# Single-residue replacements in an antibody Fv modelled against an HTH cro/C1-type protein

The target was an HTH cro/C1-type domain-containing protein from Bacillota.

Target sequence: MANLNYPMLYIARKEKGDTQRKVAQKLGISPQRYQLKESGKAHFTLPEAKILSEMYGMSIDDLFSKNIKVGS

Starting Fv, numbered sequentially along each chain: VH: QVQLVQSGAEVKKPGASVKVSCKASGYTFTNYFNHWVRQAPGQGLEWMGYILPLVGYTKYNEKFKGKATMTSDTSASTAYMELSSLRSDDTAVYYCARDTQDPMSLLYWGQGTTVTVSS VL: DIVMTQSPSTLSASVGDRVTITCKASQSVDISVAWYQQKPGKAPKLLISDTKYLESGVPSRFSGSGSGTEFTLTISSLQPDDFATYFCQQYSGPQTTFGQGTKLEIK

The predicted pose of the binder on its target:
């Protein structure tokens, strides 16, 4: 059914042990809103993407890529 | 109904390899990490690694790098783990498991595949 | 790696007893701990995630608590179905690890 729209973001979040609730709190949005954005049913804003980039130590281009980054 | 069905028991000689399958149903196979966990006879659980089938991303426990290879076939909703250069201490039950979408707790488990390595 | 050490290794108890199993992490894992029940010949069953949240269908006599480095699983009134081996798991870091297990036996 729903596919992961941002597999690198999903991997980064899961590997750090972060719940969607924890990330949503960091972004200042609801957990339900975060789920929609991570699944691609809503868009991240640029400020949100910058926060996620800093959280996971990845460039925005890499974090929101549909291709995995080798070595991560 | 989420279900993970593993291939049958294997008996192998030292030096051989084995490939265990884990067929998933009842969920979107590509969207969850598929984990492999082993349990040697009379012992505890040992995490071996996982694959995210959507993109083929794998992560291995350092102990099993070079021993285990995890792959998937998304058209068959099936994950695989191959063990190479088998030794007698590779004798164990091997489980596949799916985590949750949030934390890495392992919610659904396959029935286990017994691999016996003997002369 | 974060080592999870369970105590006791074996616990003998009677139906109706309150039992507590402890898991200690070698470094802080915040609240990222799960508990599993395993019966002989069967796959493990997830009981609790994130220290204290019961999975659907798990009886309310099971509870979890703790934070940081010390965690407990409590069964408030032991039932015959509860005799099994129990494992903790941490998933705070990139490599998840299990405790060595606690075998709960009938006295």
């Amino acid at each position: 059914m729903a596919n992961l729209n941002y597999p690198m973001l999903y991997i980064a979040r899961k590997e750090k042990g972060d719940t969607q609730r924890k990330v949503a709190q960091k972004l200042g949005i609801s957990p339900q809103r975060y789920q929609l954005k991570e699944s691609g049913k809503a868009h991240f804003t640029l400020p949100e993407a910058k926060i996620l980039s800093e959280m996971y130590g990845m460039s925005i281009d890499d974090l929101f890529s549909k291709n995995i980054k080798v070595g991560s | 109904q989420v279900q993970l069905v593993q291939s049958g028991a294997e008996v192998k000689k030292p030096g051989a390899s084995v490939k265990v399958s884990c067929k998933a149903s009842g969920y979107t196979f590509t969207n969850y990490f598929n984990h492999w966990v082993r349990q040697a006879p009379g012992q505890g659980l040992e995490w071996m690694g996982y694959i995210l089938p959507l993109v083929g991303y794998t992560k291995y426990n350092e102990k099993f790098k070079g021993k285990a290879t995890m792959t998937s076939d998304t058209s068959a909703s099936t994950a695989y783990m191959e063990l190479s250069s088998l030794r007698s201490d590779d004798t164990a039950v091997y489980y596949c498991a799916r985590d949750t979408q949030d934390p890495m707790s392992l919610l659904y488990w396959g029935q286990g595949t017994t691999v016996t390595v003997s002369s | 790696d974060i080592v999870m050490t369970q105590s006791p290794s074996t616990l003998s108890a009677s139906v109706g007893d309150r039992v507590t199993i402890t898991c200690k992490a070698s470094q802080s894992v915040d609240i990222s701990v799960a508990w599993y029940q395993q019966k002989p010949g069967k796959a493990p069953k997830l009981l609790i995630s994130d220290t204290k949240y019961l999975e659907s269908g798990v009886p309310s006599r099971f509870s979890g608590s703790g934070s940081g480095t010390e965690f407990t699983l409590t069964i408030s009134s032991l039932q015959p179905d509860d005799f099994a081996t129990y494992f903790c798991q941490q998933y705070s870091g990139p490599q998840t690890t299990f405790g060595q297990g606690t075998k709960l036996e009938i006295k």

None of these binders was made or assayed; all structures and binding effects were predicted.

## 1. VH D99Q

Modelling suggested that the binder lost affinity upon D99Q, in CDR-H3. VH Asp99 had formed a salt bridge with target Lys14, whereas the mutant could not be placed reliably on the target. Glutamine is longer and uncharged, so the loss of charge pairing was a plausible cause. The starting sequence remained the working design.

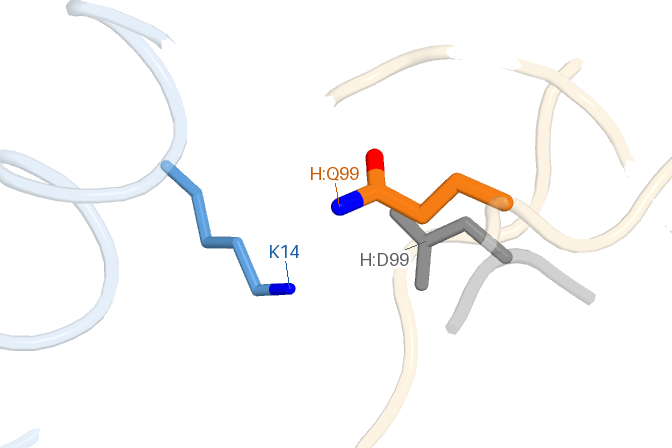
VH D99Q beside target Lys14, with the old side chain in gray, the new one in orange and the target residue in blue. In every panel, a dashed line is a polar contact in that particular model; the description keeps to bonds found in a majority of the models.

## 2. VH T28R

The T28R mutant, modelled with the target, seemed no different as a binder. In CDR-H1, VH Thr28 had only grazed target Met1 and Ala2, and arginine found no lasting partner. The position appeared too peripheral for the added length and charge to matter, and threonine was retained.

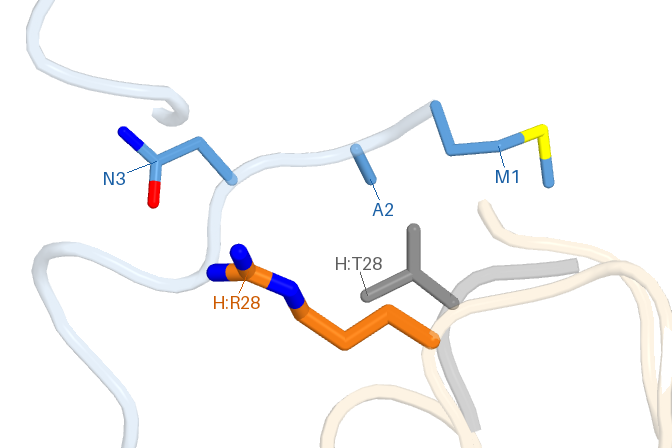
VH T28R with target Met1, Ala2 and Asn3.

## 3. VH L52G

For L52G, in CDR-H2, the prediction was far weaker binding. VH Leu52 had nestled against target Leu4, Tyr10 and Ile11; with glycine, no dependable model of the complex emerged. Removing the side chain probably left this hydrophobic patch uncovered and may also have loosened the loop. Leucine was kept.

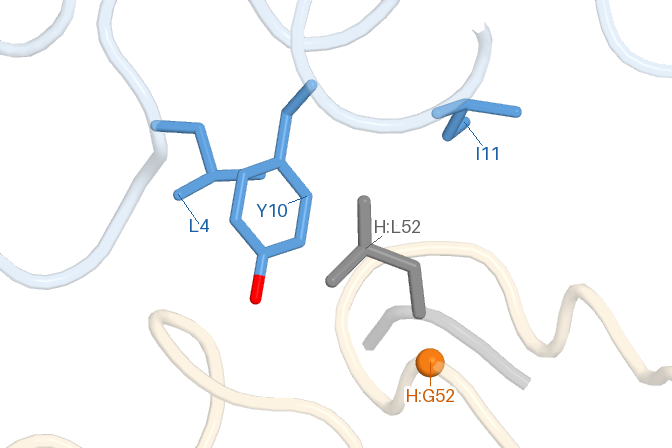
VH L52G with target Leu4, Tyr10 and Ile11.

## 4. VH D102Y

D102Y, in CDR-H3, left the Fv an about equally good binder by prediction. VH Asp102 had formed a salt bridge with target Arg13, rested against Thr19 and Gln20, and made backbone-mediated hydrogen bonds with Lys14 and Gln20. Tyrosine merely brushed target Lys14 and Thr19. The contacts did not explain why so much could be lost at no apparent cost. The replacement was not adopted.

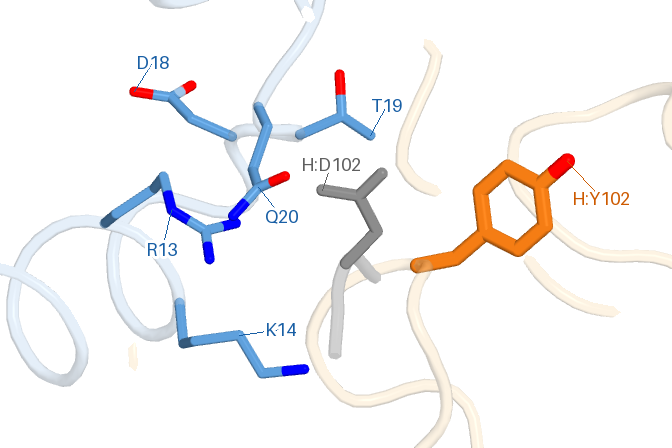
VH D102Y with target Arg13, Lys14, Asp18, Thr19 and Gln20.

## 5. VH F33E

Against the working design, F33E was predicted to lose on binding. VH Phe33, in CDR-H1, had lain against target Ile11 and Lys14, and the mutant's binding geometry was uncertain. Although glutamate might in principle pair with the lysine, a charge is costly to desolvate and may have been poorly tolerated beside the isoleucine. Phenylalanine stayed.

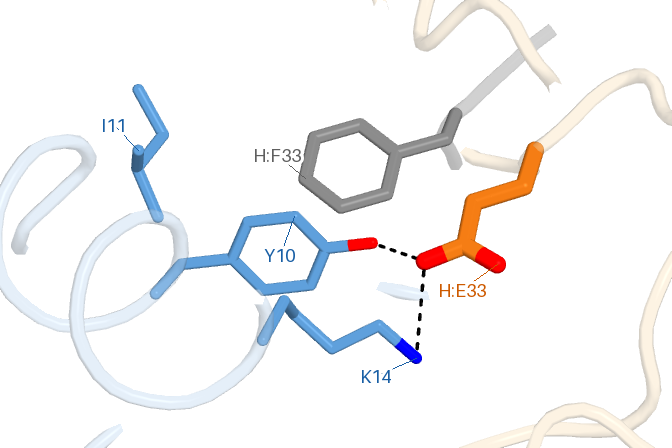
VH F33E with target Tyr10, Ile11 and Lys14.

## 6. VL S92G

Modelling indicated that the binder retained its affinity upon S92G, in CDR-L3. VL Ser92 had made only glancing contact with target Lys16, and glycine made none that persisted. The serine hydroxyl apparently contributed little, and the working design was unchanged.

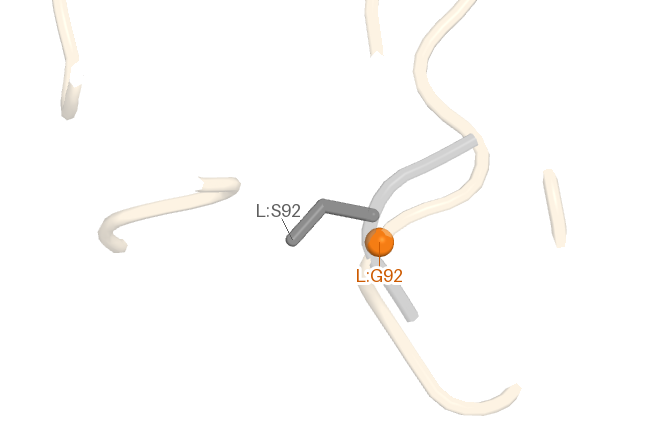
VL S92G, with no target residue near enough to be drawn.

## 7. VH Y50F

In the modelled complex, the Y50F mutant seemed to bind about as well as the working design. VH Tyr50, in CDR-H2, had leaned on target Glu15 and hydrogen-bonded to it. Phenylalanine, lacking the hydroxyl, had no consistent contact with the target. The interaction thus seemed dispensable in this background, but its removal offered no advantage and tyrosine was kept.

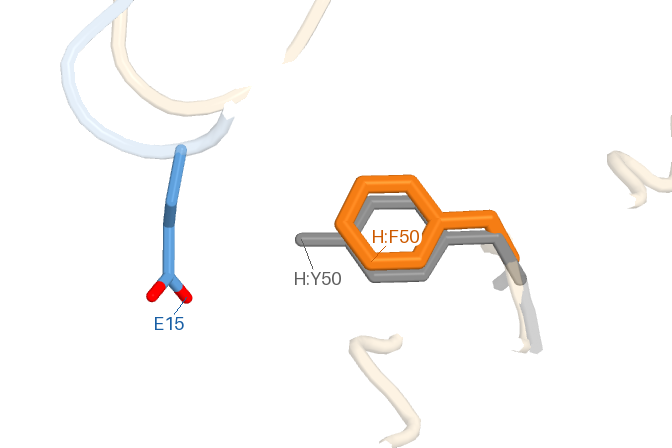
VH Y50F with target Glu15.

## 8. VH M104T

For M104T, in CDR-H3, the computed result was essentially unchanged binding. VH Met104 had packed against target Lys14 and Glu15. The shorter threonine stayed against Lys14 and hydrogen-bonded to it but no longer reached Glu15, which also lost its packing with VH Tyr50. The polar gain may have offset the lost packing. Methionine was retained.

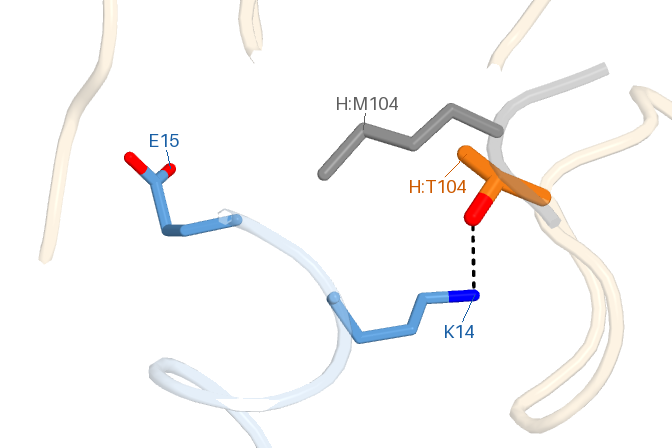
VH M104T with target Lys14 and Glu15.

## 9. VL G93N

G93N, in CDR-L3, made the Fv a stronger predicted binder. Like the glycine before it, VL Asn93 only skimmed target Glu15, but neighbouring VL Pro94 now packed against that glutamate. Because asparagine allows fewer backbone conformations than glycine, it may have acted indirectly, settling the loop so that the proline met the target. This mutant became the working design.

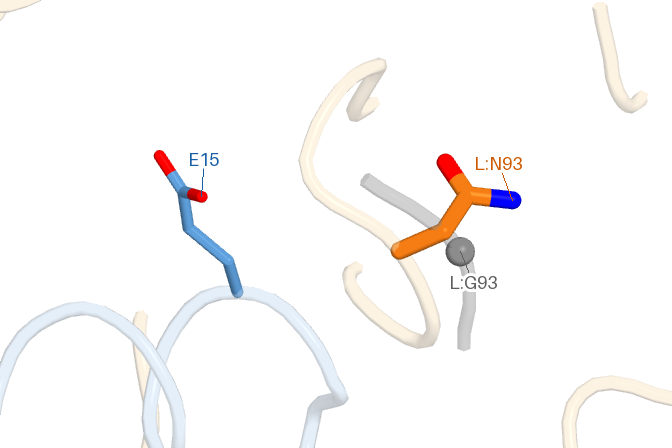
VL G93N with target Glu15.

## 10. VH Y32F

Against the new working design, Y32F was predicted to tie on binding. Neither tyrosine nor phenylalanine at this CDR-H1 position engaged the target consistently, so the hydroxyl presumably had no interfacial role to lose. The replacement was set aside.

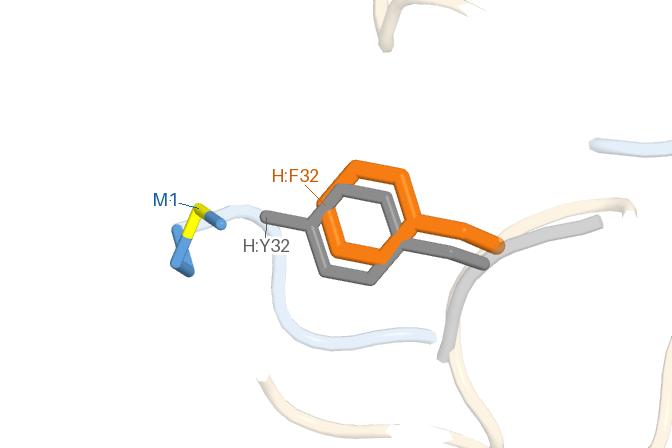
VH Y32F with target Met1.

## 11. VH Y50F with VL Asn93 present

Modelling suggested that Y50F, now made in the design carrying VL Asn93, lowered affinity. The hydrogen bond from VH Tyr50 to target Glu15 gave way to simple packing, and VH Val55 lost its contact with target Pro7. The same replacement had been neutral in mutant 7, so the value of the hydroxyl seemed to depend on context. With VL Pro94 lying against Glu15, the carboxylate may have had greater need of a hydrogen-bond donor. Tyrosine was again kept.

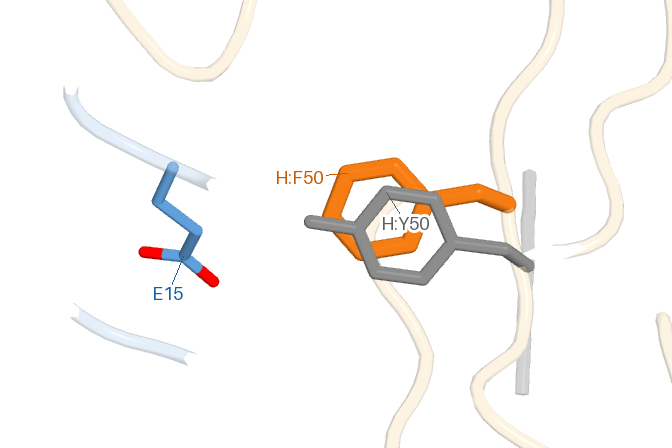
VH Y50F beside target Glu15.

## 12. VH P103T

The P103T mutant, modelled with the target, appeared to be a stronger binder. Proline and threonine at this CDR-H3 position both made a backbone hydrogen bond to target Lys14. The difference lay next door, where VH Asp102 gained a backbone hydrogen bond to target Arg13. Release from the proline ring may have let the loop fit the target helix more closely. The replacement joined VL G93N in the working design.

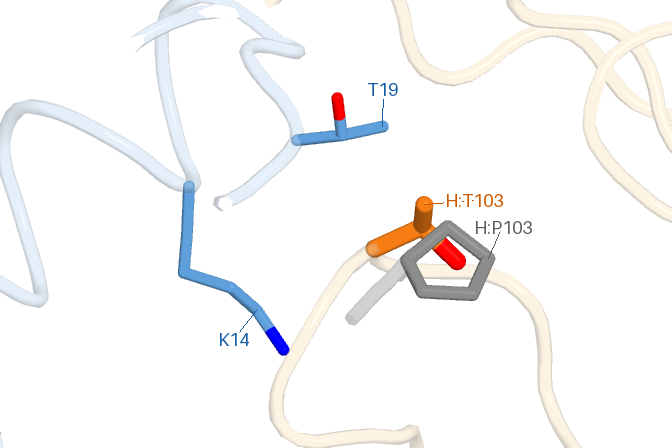
VH P103T with target Lys14 and Thr19.

## 13. VH Y57W

For Y57W, in CDR-H2, the prediction was little or no change in binding. VH Tyr57 had covered target Ile11, Glu15 and Ile68 and hydrogen-bonded to Glu15. Tryptophan preserved these interactions and also reached target Met8. Both side chains combine an aromatic face with a hydrogen-bond donor, which seemed sufficient here. Tyrosine remained in place.

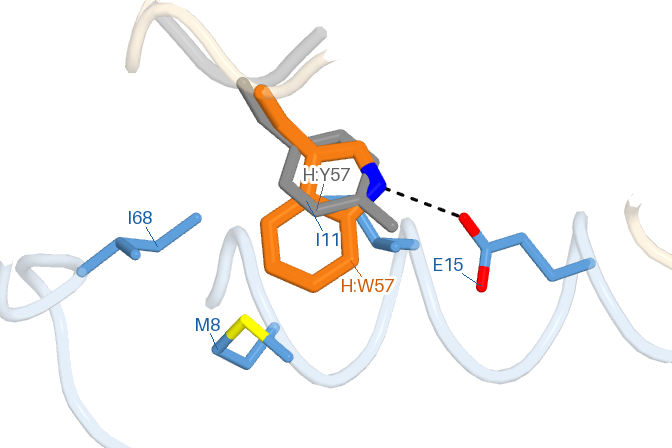
VH Y57W with target Met8, Ile11, Glu15 and Ile68.

## 14. VH Q101G

Q101G, in CDR-H3, left the Fv a stronger binder in the computation. VH Gln101 had rested on target Tyr10 and made a backbone hydrogen bond to Arg13. Glycine instead made one to target Lys14, and VH Thr103 gained packing against target Thr19. Meanwhile, the hydrogen bonds from VH Asn31 to target Ala2 and from VH Thr100 to target Lys14 disappeared, as did the packing of VH Tyr57 on target Glu15.

This mixed exchange did not by itself account for the gain, although glycine may have permitted a less strained loop conformation. The replacement was carried forward.

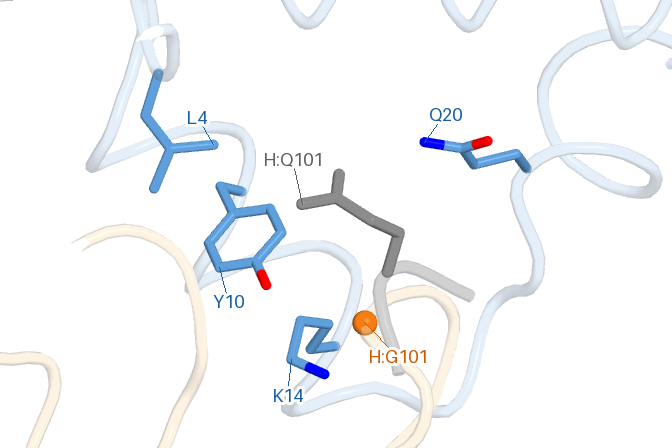
VH Q101G with target Leu4, Tyr10, Lys14 and Gln20.

## 15. VH F33Q

Against the working design, F33Q came out roughly level in predicted binding. VH Phe33 had packed against target Tyr10, Ile11 and Lys14; glutamine kept only Lys14, to which it also hydrogen-bonded. VL Asn93 gained a backbone-to-backbone hydrogen bond with target Glu15, while VH Gly101 and Thr103 lost their backbone bonds to target Lys14.

The contrast with F33E suggested that the charge, more than the missing ring, had been the liability there, although the two backgrounds differed. Phenylalanine was retained.

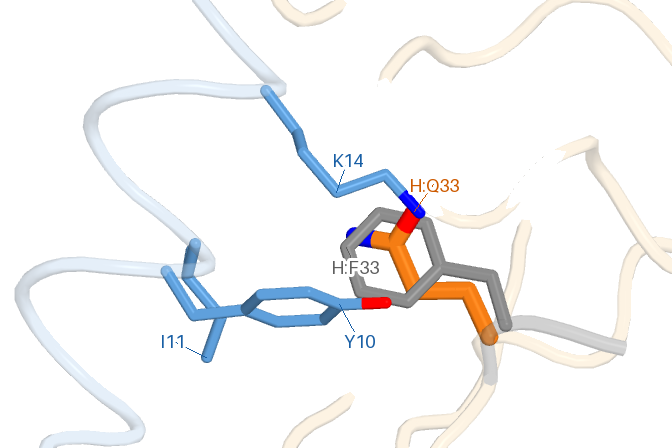
VH F33Q with target Tyr10, Ile11 and Lys14.

## The final design and the preferences of the target

The highest-ranked design combined VH Q101G+P103T with VL G93N and was predicted to bind far better than the starting Fv, with a confidently modelled interface.

Final sequence: VH: QVQLVQSGAEVKKPGASVKVSCKASGYTFTNYFNHWVRQAPGQGLEWMGYILPLVGYTKYNEKFKGKATMTSDTSASTAYMELSSLRSDDTAVYYCARDTGDTMSLLYWGQGTTVTVSS VL: DIVMTQSPSTLSASVGDRVTITCKASQSVDISVAWYQQKPGKAPKLLISDTKYLESGVPSRFSGSGSGTEFTLTISSLQPDDFATYFCQQYSNPQTTFGQGTKLEIK

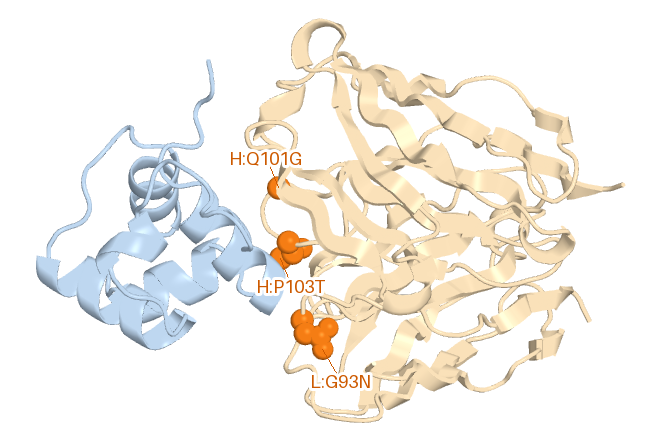
The whole final complex, with the target in pale blue, the binder in pale orange and the replacements VH Q101G+P103T and VL G93N as orange spheres.

The modelled interface centred on the target's helical residues Tyr10, Ile11, Arg13, Lys14 and Glu15. It also included salt bridges from VH Lys59 to target Glu15 and from VL Asp30 to target Lys22, neither of which was probed by replacement.

The predictions favored a hydrophobic side chain at VH 52, covering target Leu4, Tyr10 and Ile11, and an acidic one at VH 99, facing target Lys14. Around target Glu15 they favored aromatic hydrogen-bond donors: tyrosine at VH 50, once VL Asn93 was present, and either tyrosine or tryptophan at VH 57. VH 33 accepted phenylalanine or glutamine, while VH 102 and 104 tolerated the replacements tried despite their direct contacts. The predicted gains came from glycine at VH 101, threonine at VH 103 and asparagine at VL 93, apparently more through loop fit than through new side-chain interactions.

Peripheral replacements at VH 28, VH 32 and VL 92 offered no predicted benefit. The changes to avoid, according to the models, were removing the side chain at VH 52, neutralizing VH 99, placing a negative charge at VH 33 and, alongside VL Asn93, deleting the hydroxyl of VH Tyr50.